Mutating a helical minibinder against a DUF6894 domain protein

The target was a DUF6894 domain-containing protein from Hyphomicrobiales: MPRYFFHVRDGTDMPDDTGTELPDDNAARTEAVVLSGGLLKDLGGDFWTGSDWLMQVVRDDGKEVCELKFSANTAEAVS

The starting design was a minibinder of 68 residues: NPYEGETEEEKAERKARLPIDYMKETYKLNRIIRRARKSGEGGEEIIREAEEEMARLRRYLDEALALD

Modelled complex:
Amino acid sequence: MPRYFFHVRDGTDMPDDTGTELPDDNAARTEAVVLSGGLLKDLGGDFWTGSDWLMQVVRDDGKEVCELKFSANTAEAVS
Amino acid sequence: NPYEGETEEEKAERKARLPIDYMKETYKLNRIIRRARKSGEGGEEIIREAEEEMARLRRYLDEALALD
């Protein structure tokens, strides 16, 4: 199975230096959503004190599988 | 081997789950480190303890993944 790396950037770089074996790119994209959701849930309100939240999923051959960006604006920013 | 009798599907799920859980725990520890850097006094001990815990988690992960 390919190995996928889930790199997180939320104001600092937190590279994944272990990786996870998953059956295919669809499984990796699904895990990216699930993992990011769990990390953001744990982050909670501290989200507002940091930069944009990013996860980059890279396969062991160097292919970028996906990039997730979680950003938000206050209600005042909406016209 | 604590995983004797597991199916290939169960083994694949275990090997996917362990690194994911490791990332979740290290994310929490890195947040503790960042808070401690901002707080000043006492922060150095908190950082040291968090880094030691990350090292323990890494050893556990490496050992568990080496099984089968």

The site combined a hydrophobic patch, including target F6, M14, L35, L39 and L43, with acidic residues such as D10, D42 and D46 and a loop carrying T18, G19 and T20. The binder initially met it mostly through helix 1, with a little help from helix 2. All structures and binding effects described here were predicted by computation, and none was measured. Each round mutated the best design so far, called the parent.

Round 1 made Y27->F in helix 1, and the calculation disfavored it. Binder Y27 had hydrogen-bonded to target D10 and W53 while resting against D10, M14 and L39. Phenylalanine keeps the ring but lacks the hydroxyl, so the loss of those bonds was the likely cause, although the variant could not be placed reliably on the target.

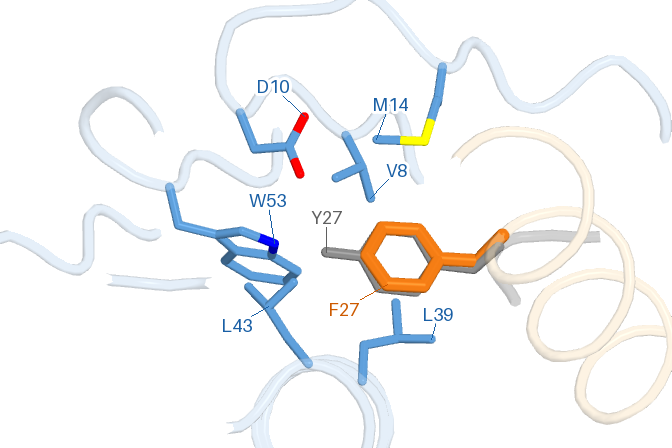
Y27->F is shown among target D10, M14, L39 and W53, with the old side chain gray, the new one orange and target residues blue. In every panel, a dashed line is a polar contact in that particular model; a bond that most other predictions lack is treated as absent in the text.

Round 2, Y27->L + L65->Q, was inferior to the parent by the score. Leucine removed both the ring and the hydroxyl at binder position 27, while glutamine replaced a helix 2 leucine that only grazed target T18. No dependable pose emerged. The tyrosine was the likelier loss, but the two mutations were not separated.

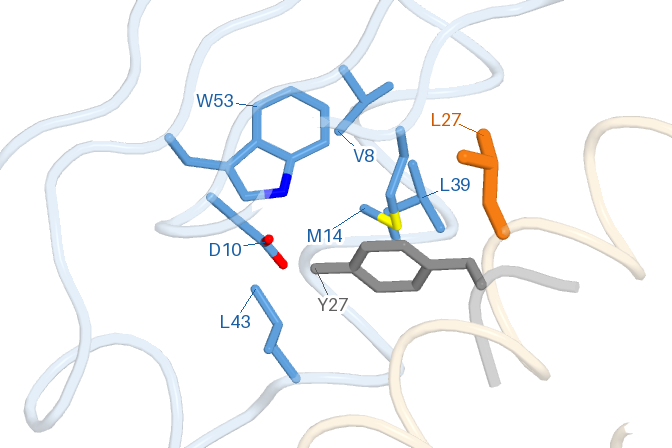
Y27->L is shown with target D10, M14, L39 and W53.

In round 3, S39->L left the score essentially unchanged. Neither side chain at this helix 1 position kept contact with the target, so the added hydrophobic surface apparently had nothing to cover. The serine stayed.

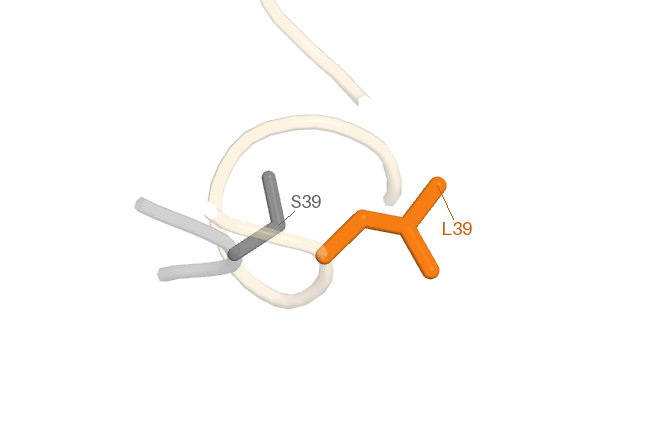
S39->L is shown with no target residue near enough to draw.

The calculation disfavored round 4, K24->M + R58->K. Binder K24 had lain against target L35 and L39, and R58 in helix 2 had formed a salt bridge with target D17. Methionine can pack much like the stem of lysine, and lysine keeps the charge of arginine, yet the variant's placement was uncertain. The contacts therefore did not show which mutation was responsible.

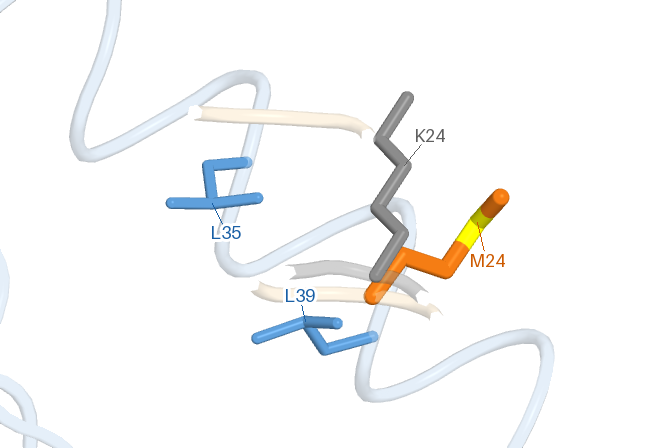
K24->M is shown beside target L35 and L39, with the variant laid onto the parent's pose.

Round 5 introduced R31->L in helix 1, which was superior by the score. The arginine had touched target L43 and formed a salt bridge with D46. Leucine gave up that bridge and packed against both D42 and L43. Elsewhere, binder I20 gained contact with target F6, and binder K24 lost contact with target L39. A compact nonpolar side chain seemed to suit the surface around L43, perhaps because binder R35 still supplied a partner for target D46. This variant became the parent.

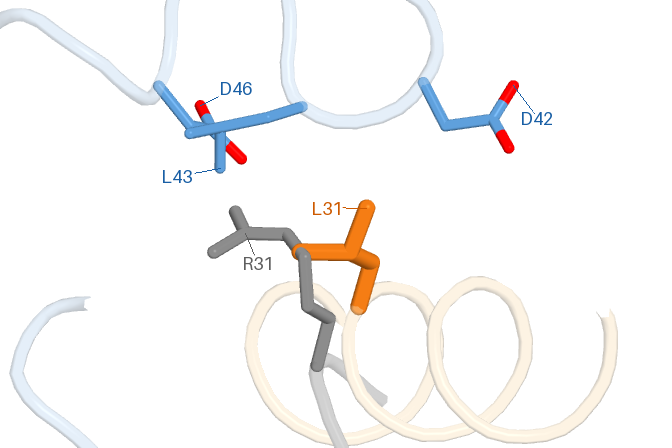
R31->L is shown with target D42, L43 and D46.

Round 6, A16->L + K28->N, was disfavored by the calculation. Both positions lay in helix 1. Leucine at 16 only brushed target T20, E21 and L22, as alanine had, while asparagine at 28 kept the contact with target D42 and added a hydrogen bond to it. However, binder I20 lost its packing against target F6 and L35. That loss, or the removal of a positive charge beside D42, may have outweighed the new bond.

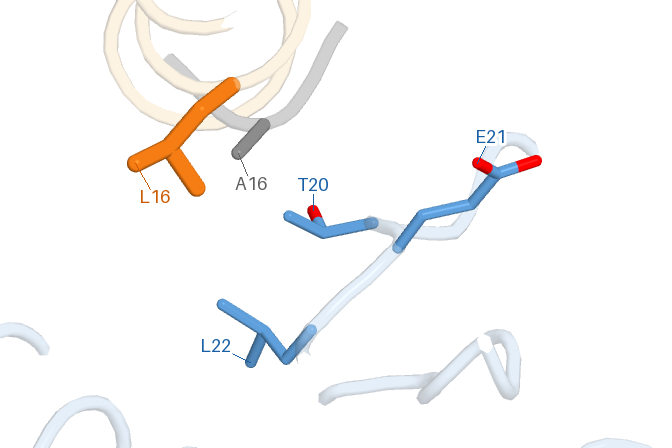
A16->L is shown near target T20, E21 and L22.

Round 7 tried A55->R in helix 2 and came out about level with the parent. Neither residue engaged the target steadily, which fitted the lack of effect, and the mutation was not kept.

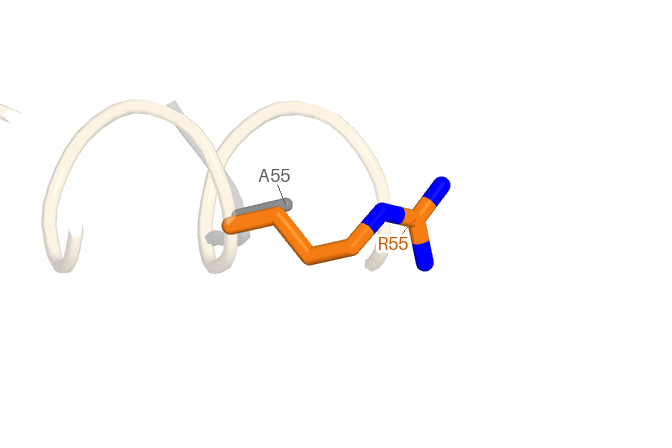
A55->R is shown without target residues, none being close enough.

Round 8 combined R34->F + R35->M + L61->V and was far inferior by the score. In helix 1, binder R34 had formed a salt bridge with target D10, and R35 had paired with target D46 while hydrogen-bonding to the backbone of D42 and L43. Binder L61, in helix 2, had rested on target T18. The variant gave no trustworthy pose. Removing two positive charges from an acidic edge was a plausible cause, though the shorter side chain at 61 could have contributed.

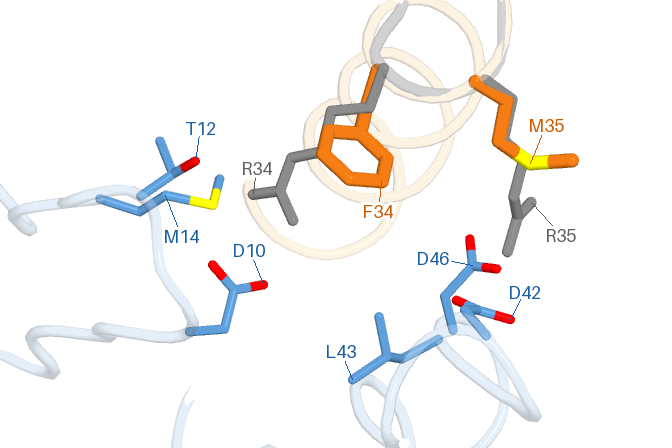
R34->F + R35->M is shown near target D10, D42, L43 and D46, with the variant laid onto the parent's pose.

In round 9, the calculation strongly disfavored I20->N. The helix 1 isoleucine had packed against target F6, T20, E31 and L35. Asparagine replaced all of this with a hydrogen bond to E31, and binder M23 also lost contact with target D16. The polar amide was evidently a poor substitute for a branched hydrocarbon covering the hydrophobic patch.

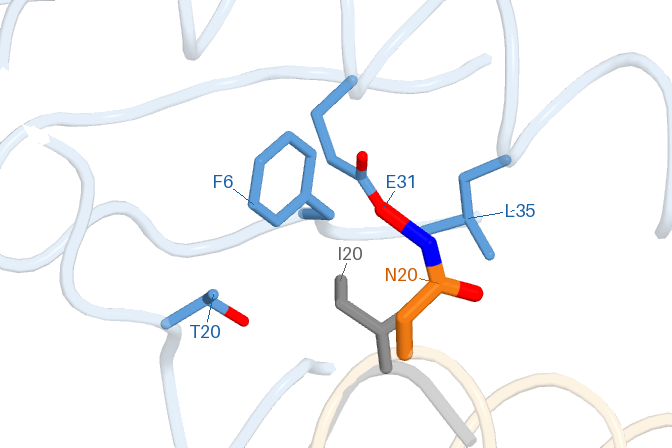
I20->N is shown with target F6, T20, E31 and L35.

Round 10, E13->A + P19->N, was favored by the calculation. Within helix 1, position 13 had no lasting target contact before or after. Asparagine at 19 kept the proline's contact with target T18 and added hydrogen bonds to T20 and the backbone of G19. Binder A12 also gained contact with target M1, while binder I20 and N30 lost their contacts with target F6 and M14, respectively. An amide pairing with the polar groups of a loop offered the simplest explanation, although neither mutation was tested alone. Both were carried forward.

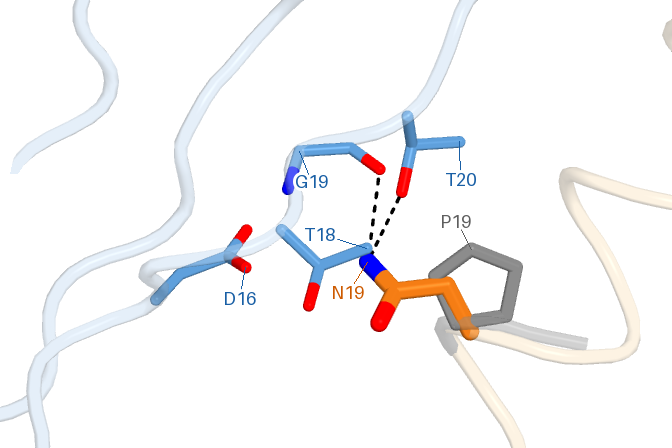
P19->N is shown beside target D16, T18, G19 and T20.

Round 11 made R34->S, and the result was inferior by the score. The salt bridge to target D10 disappeared, and serine found no steady contact in its place. This single mutation suggested that position 34 needed the reach and charge of arginine, in agreement with round 8.

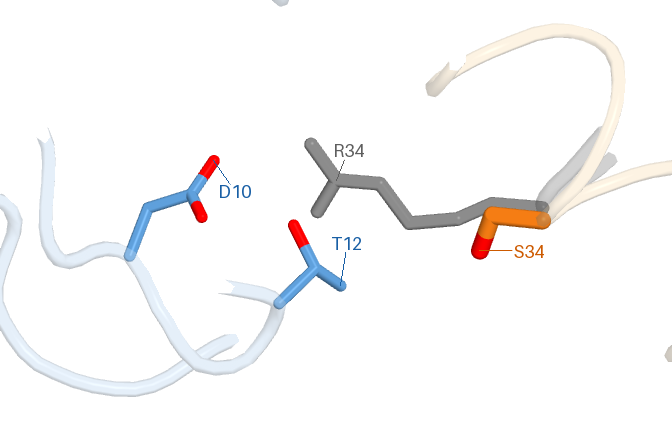
R34->S is shown with target D10 and T12.

The score hardly moved in round 12, which tested T26->L in helix 1. Leucine reached target M14, whereas threonine had made no steady contact. The extra packing brought no clear predicted benefit, possibly because binder Y27 already lay against that methionine. The parent was retained.

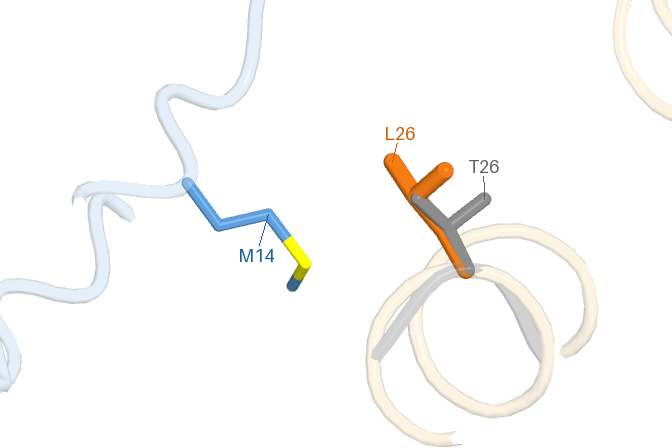
T26->L is shown next to target M14.

Round 13, N1->S + E4->A + R56->E, proved superior by the score. Positions 1 and 4 lay in the binder's opening loop and 56 in helix 2, and none held a target contact in either design. Binder N30 regained its contact with target M14, but the contacts did not otherwise explain the gain or single out a mutation. All three entered the parent.

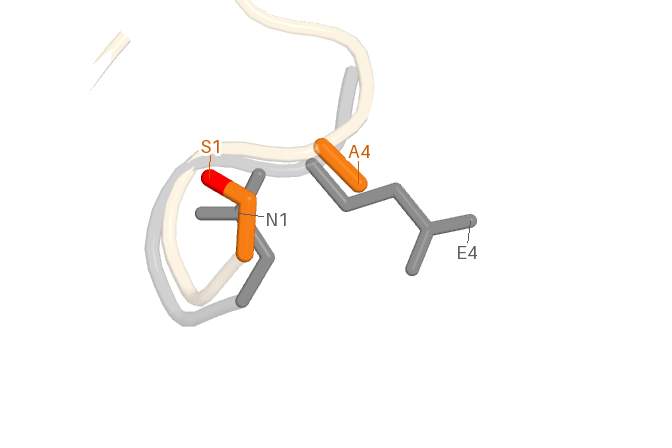
N1->S + E4->A is shown with no target residue within drawing distance.

Round 14 paired A12->S + Y27->F, and the calculation disfavored it. Serine in helix 1 kept the contact with target M1 and added a hydrogen bond to E21. Phenylalanine sat against target M14, L39 and L43 but lacked the tyrosine's bonds to D10 and W53. Together with round 1, this suggested that hydrophobic packing at position 27 could not replace the hydroxyl.

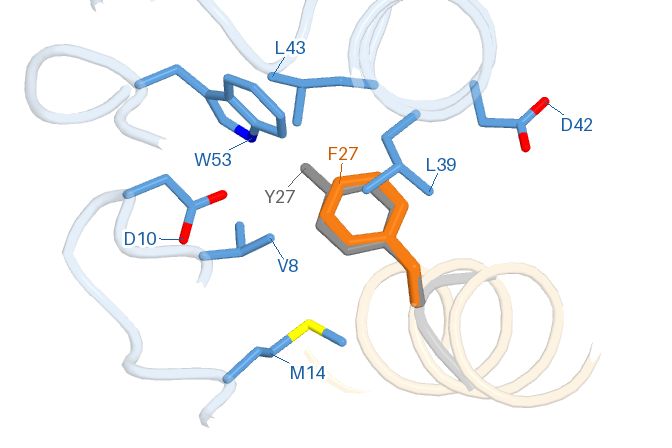
Y27->F is shown among target D10, M14, L39, L43 and W53.

In round 15, K38->R was neither favored nor disfavored to any clear degree. The helix 1 lysine had only skimmed target T49, whereas arginine formed a salt bridge with D46. Binder R35 already paired with that aspartate in the parent, so a second partner may have added little. The lysine remained.

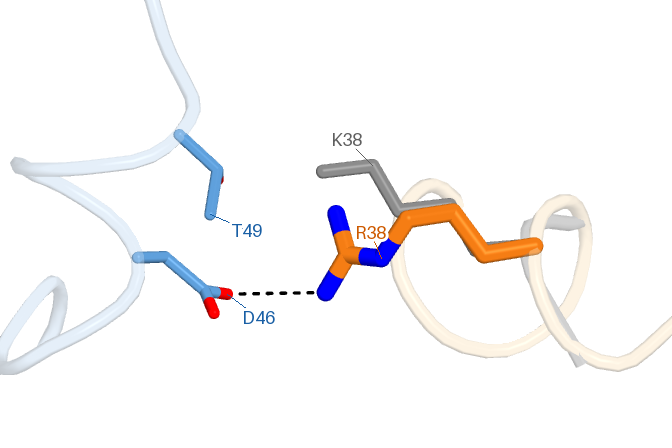
K38->R is shown with target D46 and T49.

Round 16, I20->Y + K24->R + Y27->Q, was inferior to the parent by the score. Tyrosine at 20 touched target L35 and L39 instead of E31 and L35. Arginine at 24 traded target L35 for L39 and formed a salt bridge with D42. Glutamine at 27 packed against target M14, L39 and L43 and bonded to the L39 backbone, but lost the bonds to D10 and W53. Binder N19 exchanged its bonds to target G19 and T20 for one to D16, and binder A12 left target M1, while binder N30 and L31 picked up target T12 and D46, respectively. The new contacts apparently did not repay the lost ones, though no single mutation could be blamed.

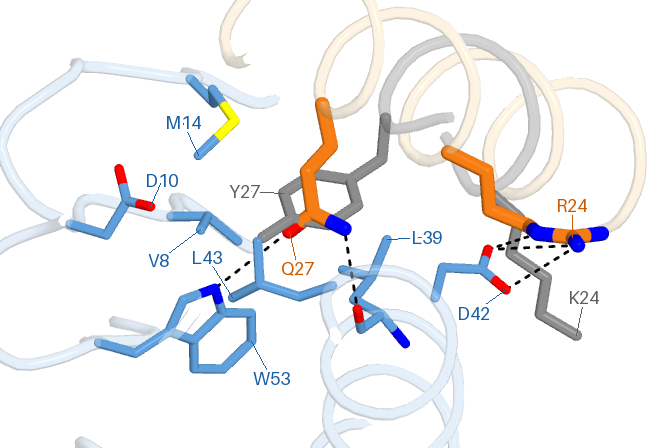
Y27->Q + K24->R is shown with target D10, M14, L39, D42, L43 and W53.

The best design overall came from round 13 and was far superior to the start by the score, with a confidently predicted interface. It carried N1->S + E4->A + E13->A + P19->N + R31->L + R56->E.

Its sequence was: SPYAGETEEEKAARKARLNIDYMKETYKLNLIIRRARKSGEGGEEIIREAEEEMAELRRYLDEALALD

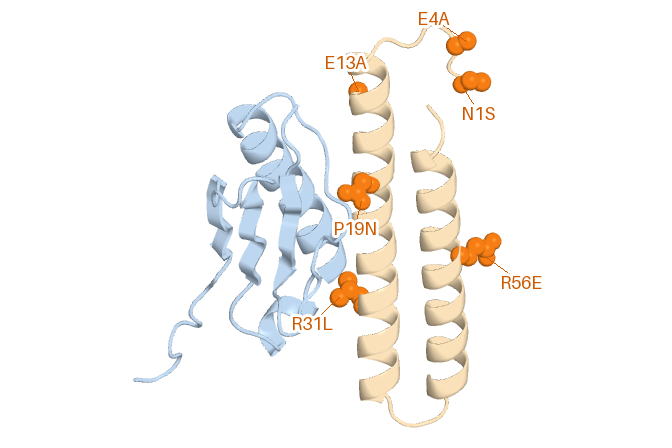
The final complex is shown with the target pale blue, the binder pale orange and the side chains that differ from the start as orange spheres.

The predictions favored a binder whose first helix covered the target's hydrophobic patch and supplied specific polar partners around it. Nonpolar side chains suited binder position 20, where isoleucine met target E31 and L35, and position 31, where leucine met target D42 and L43. Binder M23 covered target F6, D16 and L35, although it was never varied. At position 27 the preference was for tyrosine, which combined packing with hydrogen bonds to target D10 and W53.

Around that center, the favored design used asparagine at 19 to bond to target G19 and T20, arginine at 34 for target D10, and arginine at 35 for target D46 and the nearby backbone. Of these three, only position 34 was tested alone. Binder K24, K28 and R58 also remained in contact, and the combinations that replaced them were disfavored. The predictions argued against removing the hydroxyl at 27, placing a small polar residue at 20, or stripping positive charge from the side facing the aspartates. They gave little reward for extra contacts with target residues that already had partners.